# Reading a minibinder interface on a DUF695 protein

A glutamine on a loop of the target sat among three side chains of the starting binder: an arginine, an isoleucine and a tyrosine. Beside it lay a second polar loop and a hydrophobic patch on the target's strands. The target was a DUF695 domain-containing protein from Spirosomataceae, and the binder was a 69-residue miniprotein.

Target sequence: MNESYYPFGQPQIQYRYDFVSISREKEVLKRVLFTLTDTEQVYNLALLDVLPNGDVSDITETKNKDMRVVLATVVRIIVDFLNKNPQVIVLFQGSDEKRQRLYRIVINREIETVLEQFRIFGSIDDEIEPFIANRPYDFFLIIKR

Starting binder: MKERRYRVTRRILNEETGEWRVYEFTMTAEQLRTYRRLLKVFFGYEFDENGEVGANPDGTQRIEVVELQ

Computed backbone of the complex, before any changes:
């Protein structure tokens, strides 16, 4: 078995996925980073814009229509990561209240229907429970069954 | 006084290939306490009386814990 390797950017520190968000007027390079937390086998997911100068930024300029495609792409990236690393728990949250709400919408619609092999949880004040719509979770966790 | 450390060996069946994937790592007592809780909550693990051996309900995932030193 040879080591399969994508011809583009390698993971720098932990695990990195890059993709381009395409709107009619511009392309934005997006980056998803999975970074190990202080808790063993728990990784934090960060979604970033990669600016032309190489700096990274929080997502602030993406229209809602494009953001839905971006989040669907992130979900597929999470699926790929967890299939390759079934021992891992992925921790994620939105950068603001709007993004947190969008995650709840995407979770309700895409993961339960398409990703029956995964479970989603939410955390409130260090208490973890199965995901329930419209709860003000501090962050979300997802695992492969 | 040295902090207690544990070797954790977790095995997960790849149902597509039939092969077991093995993950080994080292944890402190505090990390292990948290990890067992997460395995119980997320994956439904049940552990023996001493918390040294565990498995998920259908037996496709297993864990062994050994105190180092």
């Amino acid at each position: 078995m040879n080591e399969s390797y994508y011809p583009f950017g390698q993971p720098q520190i932990q695990y990195r996925y890059d993709f381009v968000s395409i709107s009619r007027e511009k392309e934005v390079l997006k980056r998803v980073l999975f970074t190990l937390t202080d808790t063993e086998q728990v990784y934090n997911l960060a979604l970033l814009d990669v600016l032309p100068n190489g700096d990274v930024s929080d997502i602030t300029e993406t229209k809602n229509k494009d953001m839905r495609v971006v989040l669907a792409t992130v979900v597929r990236i999470i699926v790929d990561f967890l299939n390759k690393n079934p021992q891992v728990i992925v921790l994620f949250q939105g950068s603001d209240e709007k993004r947190q709400r969008l995650y709840r919408i995407v979770i309700n619609r895409e993961i339960e229907t398409v990703l029956e092999q995964f479970r989603i949880f939410g955390s409130i004040d260090d208490e973890i429970e199965p995901f329930i719509a419209n709860r003000p979770y501090d962050f979300f966790l997802i695992i492969k069954r | 006084m040295k902090e207690r450390r544990y070797r954790v060996t977790r095995r997960i069946l790849n149902e597509e290939t039939g092969e077991w994937r093995v993950y080994e790592f080292t944890m402190t007592a505090e990390q292990l306490r948290t990890y067992r809780r997460l395995l119980k909550v997320f994956f439904g693990y049940e552990f023996d009386e001493n918390g040294e051996v565990g498995a998920n309900p259908d037996g496709t995932q297993r864990i062994e814990v050994v105190e180092l030193q």

All structures and effects on binding were computed, and none was measured. Each design was made from the baseline, the best binder up to that point, and substitutions always refer to the binder.

## The binder's strands and the Gln87 loop

The first design was Arg10Asp + Gln61Met. Binder Arg10, on strand 1, had rested against target Gln87 and hydrogen-bonded to its backbone, while Gln61, on strand 4, had grazed target Arg145. When introduced into this binder, the pair impaired predicted binding, and the baseline stayed. No reliable bound arrangement emerged. Aspartate's side chain could not have donated arginine's hydrogen bond, a plausible cause, though the substitutions were not separated.

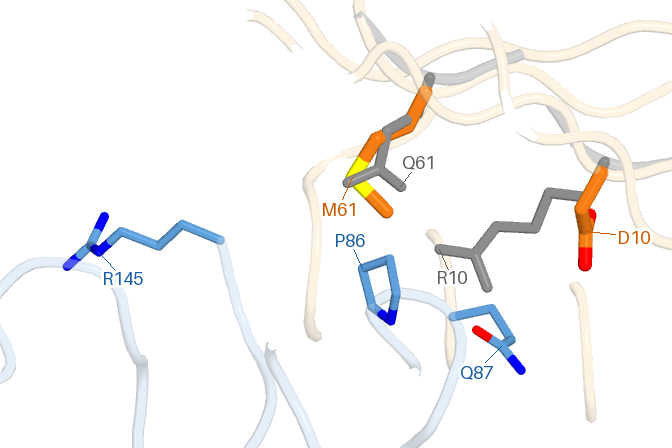
Arg10Asp + Gln61Met near target Pro86, Gln87 and Arg145, with old side chains gray, new ones orange and target residues blue. Each close-up shows one of several predicted models, with close polar atoms joined by dashes; the description keeps to bonds found in a majority of the models.

Arg10Met + Arg21His replaced the same arginine and another on strand 2, which had touched target Pro86 and bonded to the backbone of target Lys84. Predicted affinity was compromised, and the design was set aside. The binder's placement became uncertain, perhaps because both arginines had helped tether it to the target's backbone.

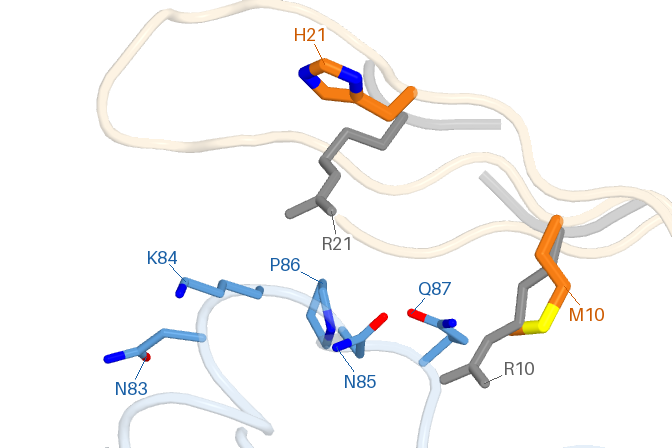
Arg10Met + Arg21His beside target Lys84, Pro86 and Gln87.

## Aromatic rings at the Glu40 loop

Tyr35Phe removed the hydroxyl from a ring on the binder's helix that had leaned on target Gln41. Modelled binding improved greatly, and this design became the baseline. Phe35 lay against target Glu40, and binder Arg10 gained a hydrogen bond to target Gln41, although binder Leu38 left target Ile89. The gain may have come from a resettling of the interface around this loop.

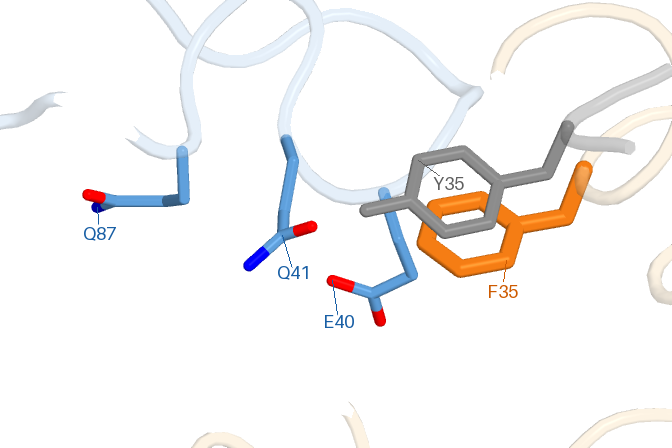
Tyr35Phe with target Glu40, Gln41 and Gln87.

Phe25His altered a ring on strand 2 that had covered target Glu40 and Gln41. It was a large setback for predicted binding, so Phe25 stayed. The complex could not be modelled with confidence. The smaller, more polar histidine was probably a poor cover for the carbon stems of those target side chains.

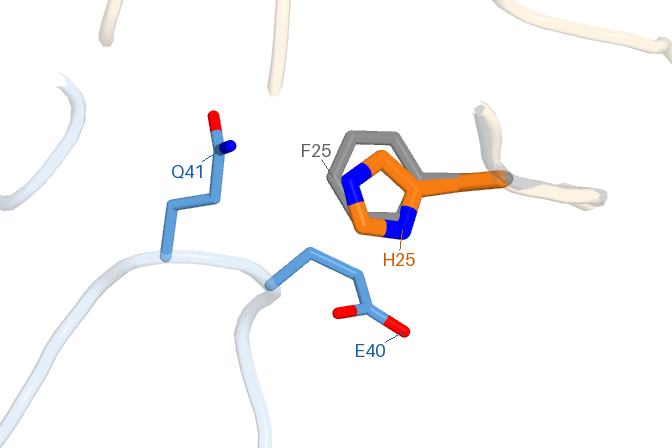
Phe25His beside target Glu40 and Gln41.

## The hydrophobic patch and its borders

In Tyr23Phe + Phe42Arg, the original tyrosine had touched and hydrogen-bonded to target Gln87. The helix residue Phe42 had lain across target Ile89, Phe121, Ile128, Leu141 and Ile143. The variant was predicted to be far less able to bind and was dropped. It docked differently, with Phe23 against target Glu129 and Pro130, and Arg42 against target Leu91. A charge facing the hydrophobic patch, a missing hydroxyl or both could have displaced it.

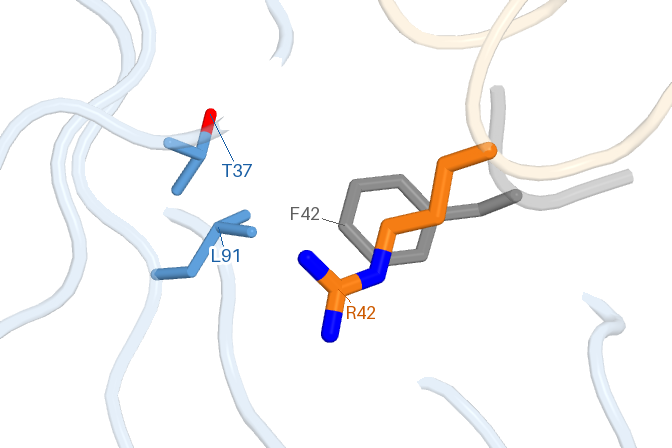
Phe42Arg with target Thr37 and Leu91.

Phe42Ile + Gly44Glu changed that same central ring and a loop glycine with no lasting target contact. This design outperformed the baseline in predicted binding and replaced it. Ile42 kept the patch contacts except target Ile128, which binder Val41 picked up, and Glu44 formed a salt bridge with target Arg119. Binder Leu38 returned to target Ile89, while some contacts around the target's Gln87 loop lapsed, including the bond from binder Arg21 to target Lys84. Either the repacking or the new charge pair could have supplied the gain.

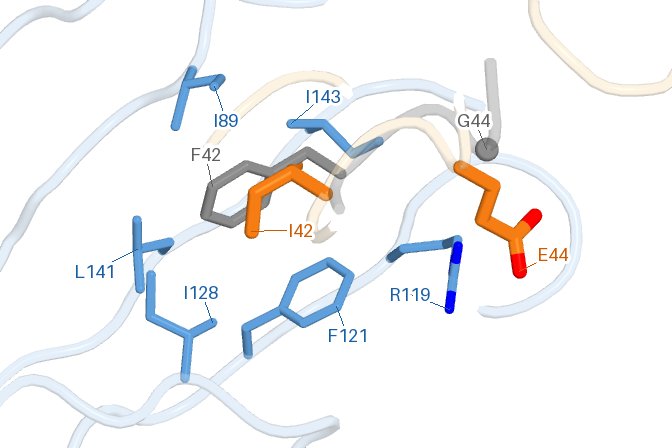
Phe42Ile + Gly44Glu among target Ile89, Arg119, Phe121, Ile128, Leu141 and Ile143.

Phe35Tyr restored the hydroxyl to the ring resting on target Glu40. It had essentially no effect on predicted binding, and Phe35 was retained. Tyr35 kept that contact and hydrogen-bonded to target Gln41. The earlier advantage of phenylalanine therefore seemed to depend on context: with positions 42 and 44 changed, the hydroxyl found a partner.

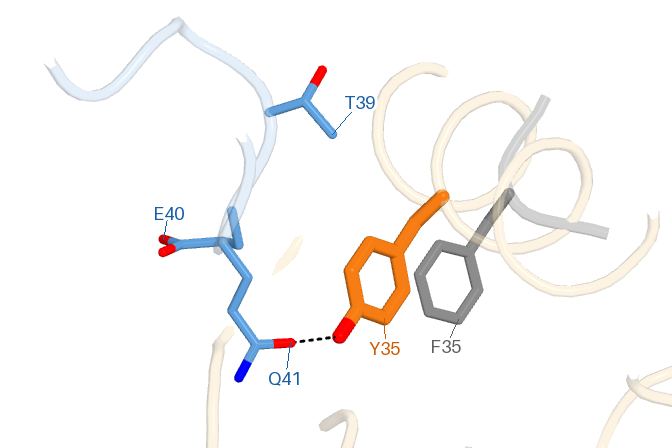
Phe35Tyr beside target Thr39, Glu40 and Gln41.

Val41Ala + Glu44Asp shortened the side chains that had met target Ile128 and Arg119, respectively. Computed affinity was compromised, and neither was kept. Asp44 preserved the salt bridge, but Ala41 only brushed target Phe121, and binder Phe35 lost target Glu40. Reduced packing seemed a likelier cause than any loss of charge pairing.

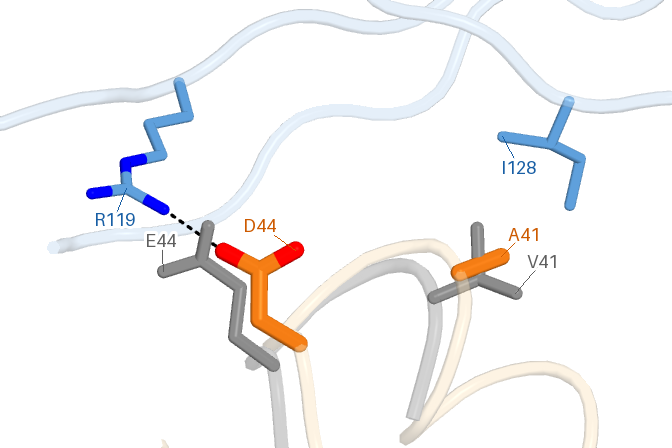
Val41Ala + Glu44Asp with target Arg119 and Ile128.

Arg10Tyr + Ile42Thr replaced the arginine that linked target Gln41 to the Gln87 backbone, along with the isoleucine on the patch. Predicted binding suffered badly, and the baseline held. Tyr10 touched both glutamines without hydrogen bonding, while Thr42 retained only target Phe121 and Ile143. Polar anchoring and hydrophobic coverage both shrank, so either could have been responsible.

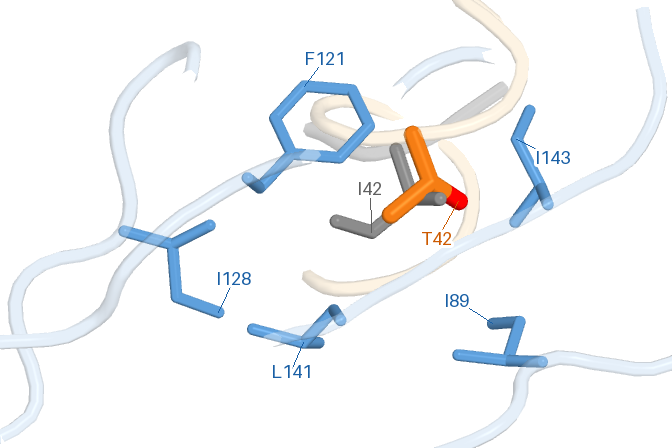
Ile42Thr facing target Ile89, Phe121, Leu141 and Ile143.

## Side chains facing the polar loops

Tyr23Leu exchanged the tyrosine bonded to target Gln87 for an aliphatic residue. This was a major setback for modelled binding and was not carried forward. Leu23 still touched Gln87 but made no hydrogen bond, and binder Phe35 left target Glu40. A new bond from binder Arg21 to Gln87 did not compensate, suggesting that the site needed tyrosine's reach, its hydroxyl or both.

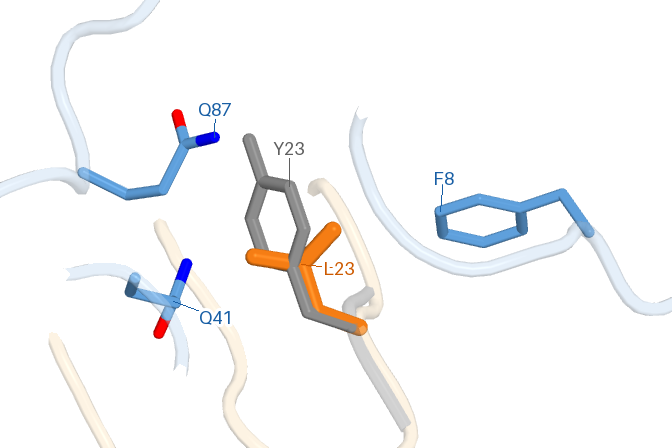
Tyr23Leu with target Phe8, Gln41 and Gln87.

Met27Lys + Gln31Arg placed positive charges near acidic residues: Met27 had lain against target Glu40, and Gln31 had skimmed target Asp38. The variant was expected to bind far less well and was discarded. Both new side chains made only glancing contact, with no salt bridge, and binder Phe35 lost Glu40. Nearby opposite charges apparently could not replace close packing.

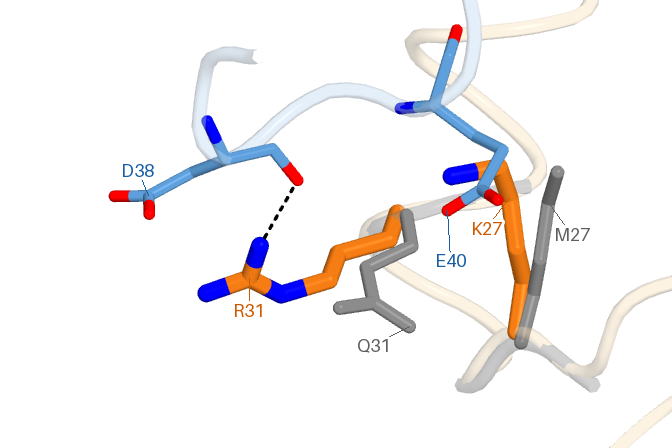
Met27Lys + Gln31Arg near target Asp38 and Glu40.

## The helix end and the binder's sheet

Ile42Trp + Phe43Tyr enlarged two neighbours on the patch, where Phe43 had contacted target Ile89 and Ile143. In the prediction, this design fell far below the baseline, which stayed. No dependable docking was found, possibly because the extra bulk and polar groups did not fit.

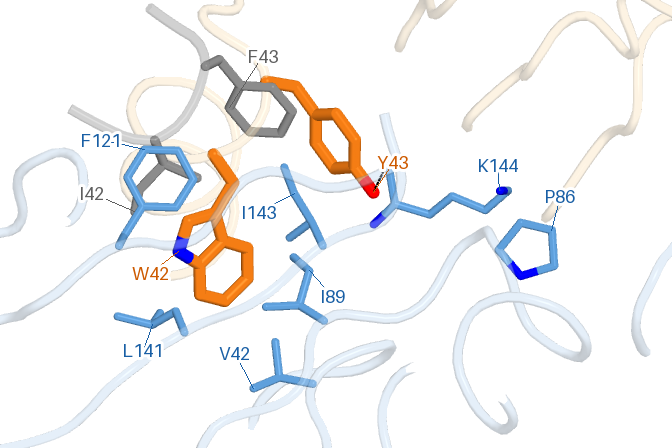
Ile42Trp + Phe43Tyr with target Ile89, Phe121, Leu141 and Ile143.

Ile63Leu altered a strand 4 residue that had made no consistent contact with the target. It had no appreciable effect on predicted binding, and the baseline kept Ile63. Leu63 likewise stayed out of the interface, which probably explained the tolerance.

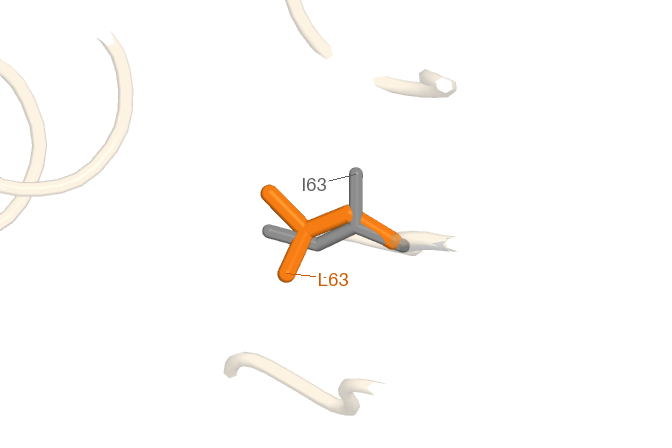
Ile63Leu, with no target residue near enough to draw.

Arg10Glu + Phe43Trp reversed the charge beside target Gln41 and Gln87 and enlarged the ring on target Ile89 and Ile143. Predicted affinity was severely compromised, and the pair was rejected. Glu10 bonded to Gln41 but not to the Gln87 backbone, while Trp43 traded Ile89 for target Lys144. Either loss may have mattered.

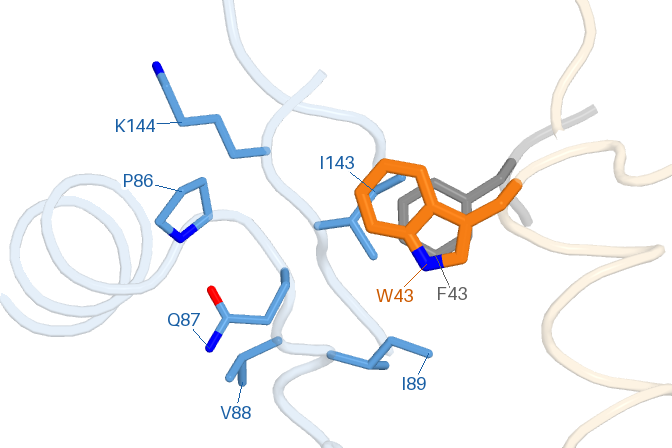
Phe43Trp near target Gln87, Ile89, Ile143 and Lys144.

Tyr23Thr + Gln31His changed the tyrosine partner of target Gln87 and the glutamine that skimmed target Asp38. Modelled binding suffered heavily, leaving the baseline in place. Thr23 bonded to target Gln41 instead, and His31 touched Asp38 and bonded to its backbone. As with Leu23, new hydrogen bonds elsewhere seemed unable to replace tyrosine's hold on Gln87.

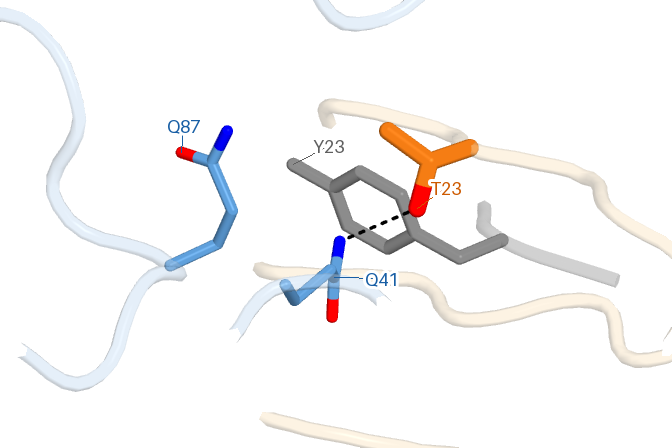
Tyr23Thr with target Gln41 and Gln87.

Arg10Lys + Phe43Met kept a positive charge by the target's two glutamines and a hydrophobic residue by target Ile89 and Ile143. The pair was a large setback for predicted binding and was dropped. With no trustworthy bound structure, contacts could not explain the result, though arginine's forked head or phenylalanine's flat ring may have been needed.

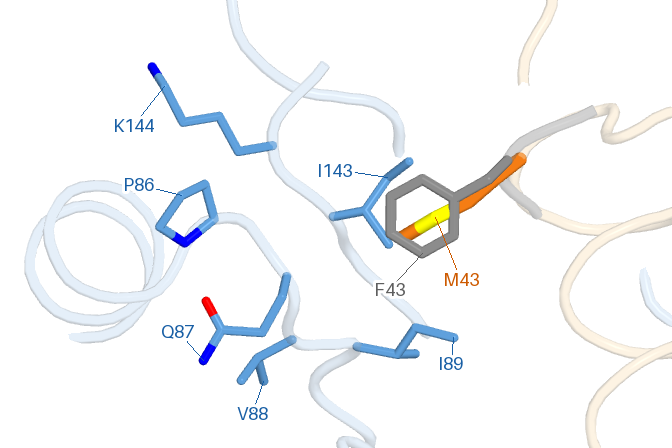
Phe43Met near target Gln87, Ile89 and Ile143.

## The helix against Phe121

Ile42Tyr replaced the side chain touching target Ile89, Phe121, Leu141 and Ile143. The variant was predicted to be far less able to bind, so Ile42 stayed. Its position on the target was unresolved. Because phenylalanine had fitted here in earlier baselines, the added hydroxyl, with its length and polarity, was a likelier problem than the ring.

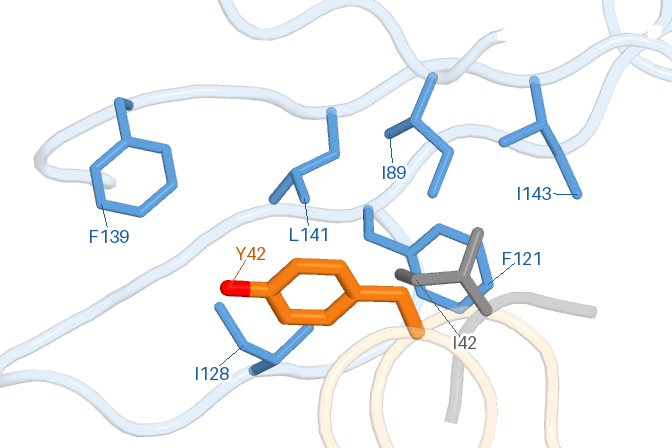
Ile42Tyr facing target Ile89, Phe121, Leu141 and Ile143.

Ile42Leu + Ile63Leu changed the branching of two isoleucines, one on the patch and one away from the target. The design outperformed the baseline in predicted binding and took its place. Leu42 contacted target Ile89, Phe121 and Ile143, gave up Leu141, and made a backbone hydrogen bond with target Arg119, against which binder Glu44 now also nestled. Since Ile63Leu alone had been neutral, Leu42 probably supplied the gain, perhaps by seating the helix end more snugly.

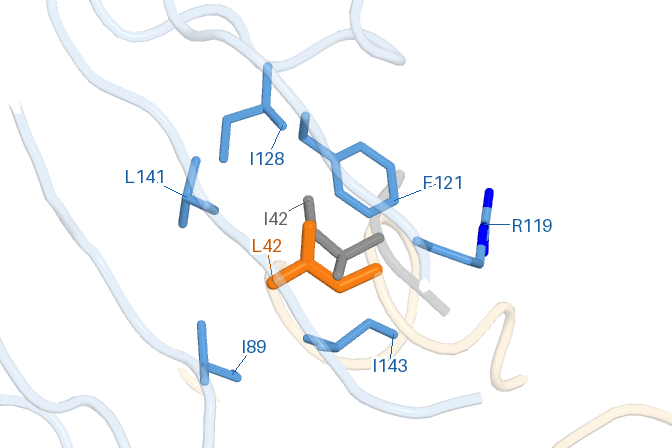
Ile42Leu with target Ile89, Arg119, Phe121 and Ile143.

## The whole interface

That design was the best overall, with far better predicted binding than the start. It carried Tyr35Phe + Phe42Leu + Gly44Glu + Ile63Leu.

Final binder: MKERRYRVTRRILNEETGEWRVYEFTMTAEQLRTFRRLLKVLFEYEFDENGEVGANPDGTQRLEVVELQ

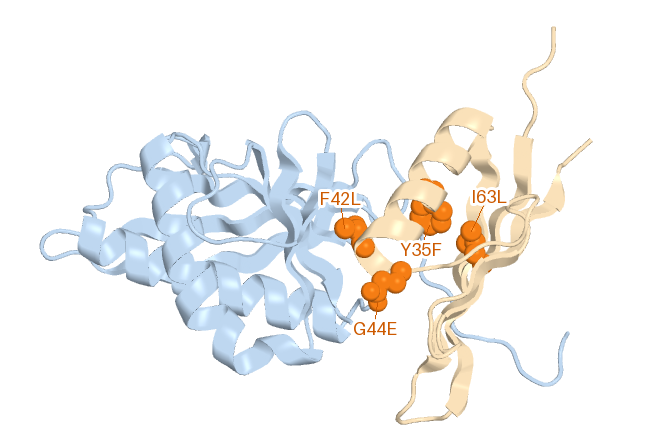
The final complex, with the target pale blue, the binder pale orange and side chains that differ from the start as orange spheres.

At the target's polar loops, the predictions favored binder Arg10 bonding to Gln41 and the Gln87 backbone, and binder Tyr23 bonding to Gln87. Binder Phe25, Met27 and an aromatic residue at 35 supplied packing around target Glu40. Single substitutions supported Tyr23 and Phe25, whereas binder Arg10, Met27, Val41, Phe43 and Glu44 were tested only in pairs.

On the hydrophobic patch, the predictions favored a medium-sized nonpolar side chain at binder position 42, preferably leucine, flanked by Val41 and Phe43, with an acidic residue at 44 to meet target Arg119. They argued against polar or oversized residues on the patch, against shortening its neighbours, and against trading established packing or hydrogen bonds for charges that merely looked complementary.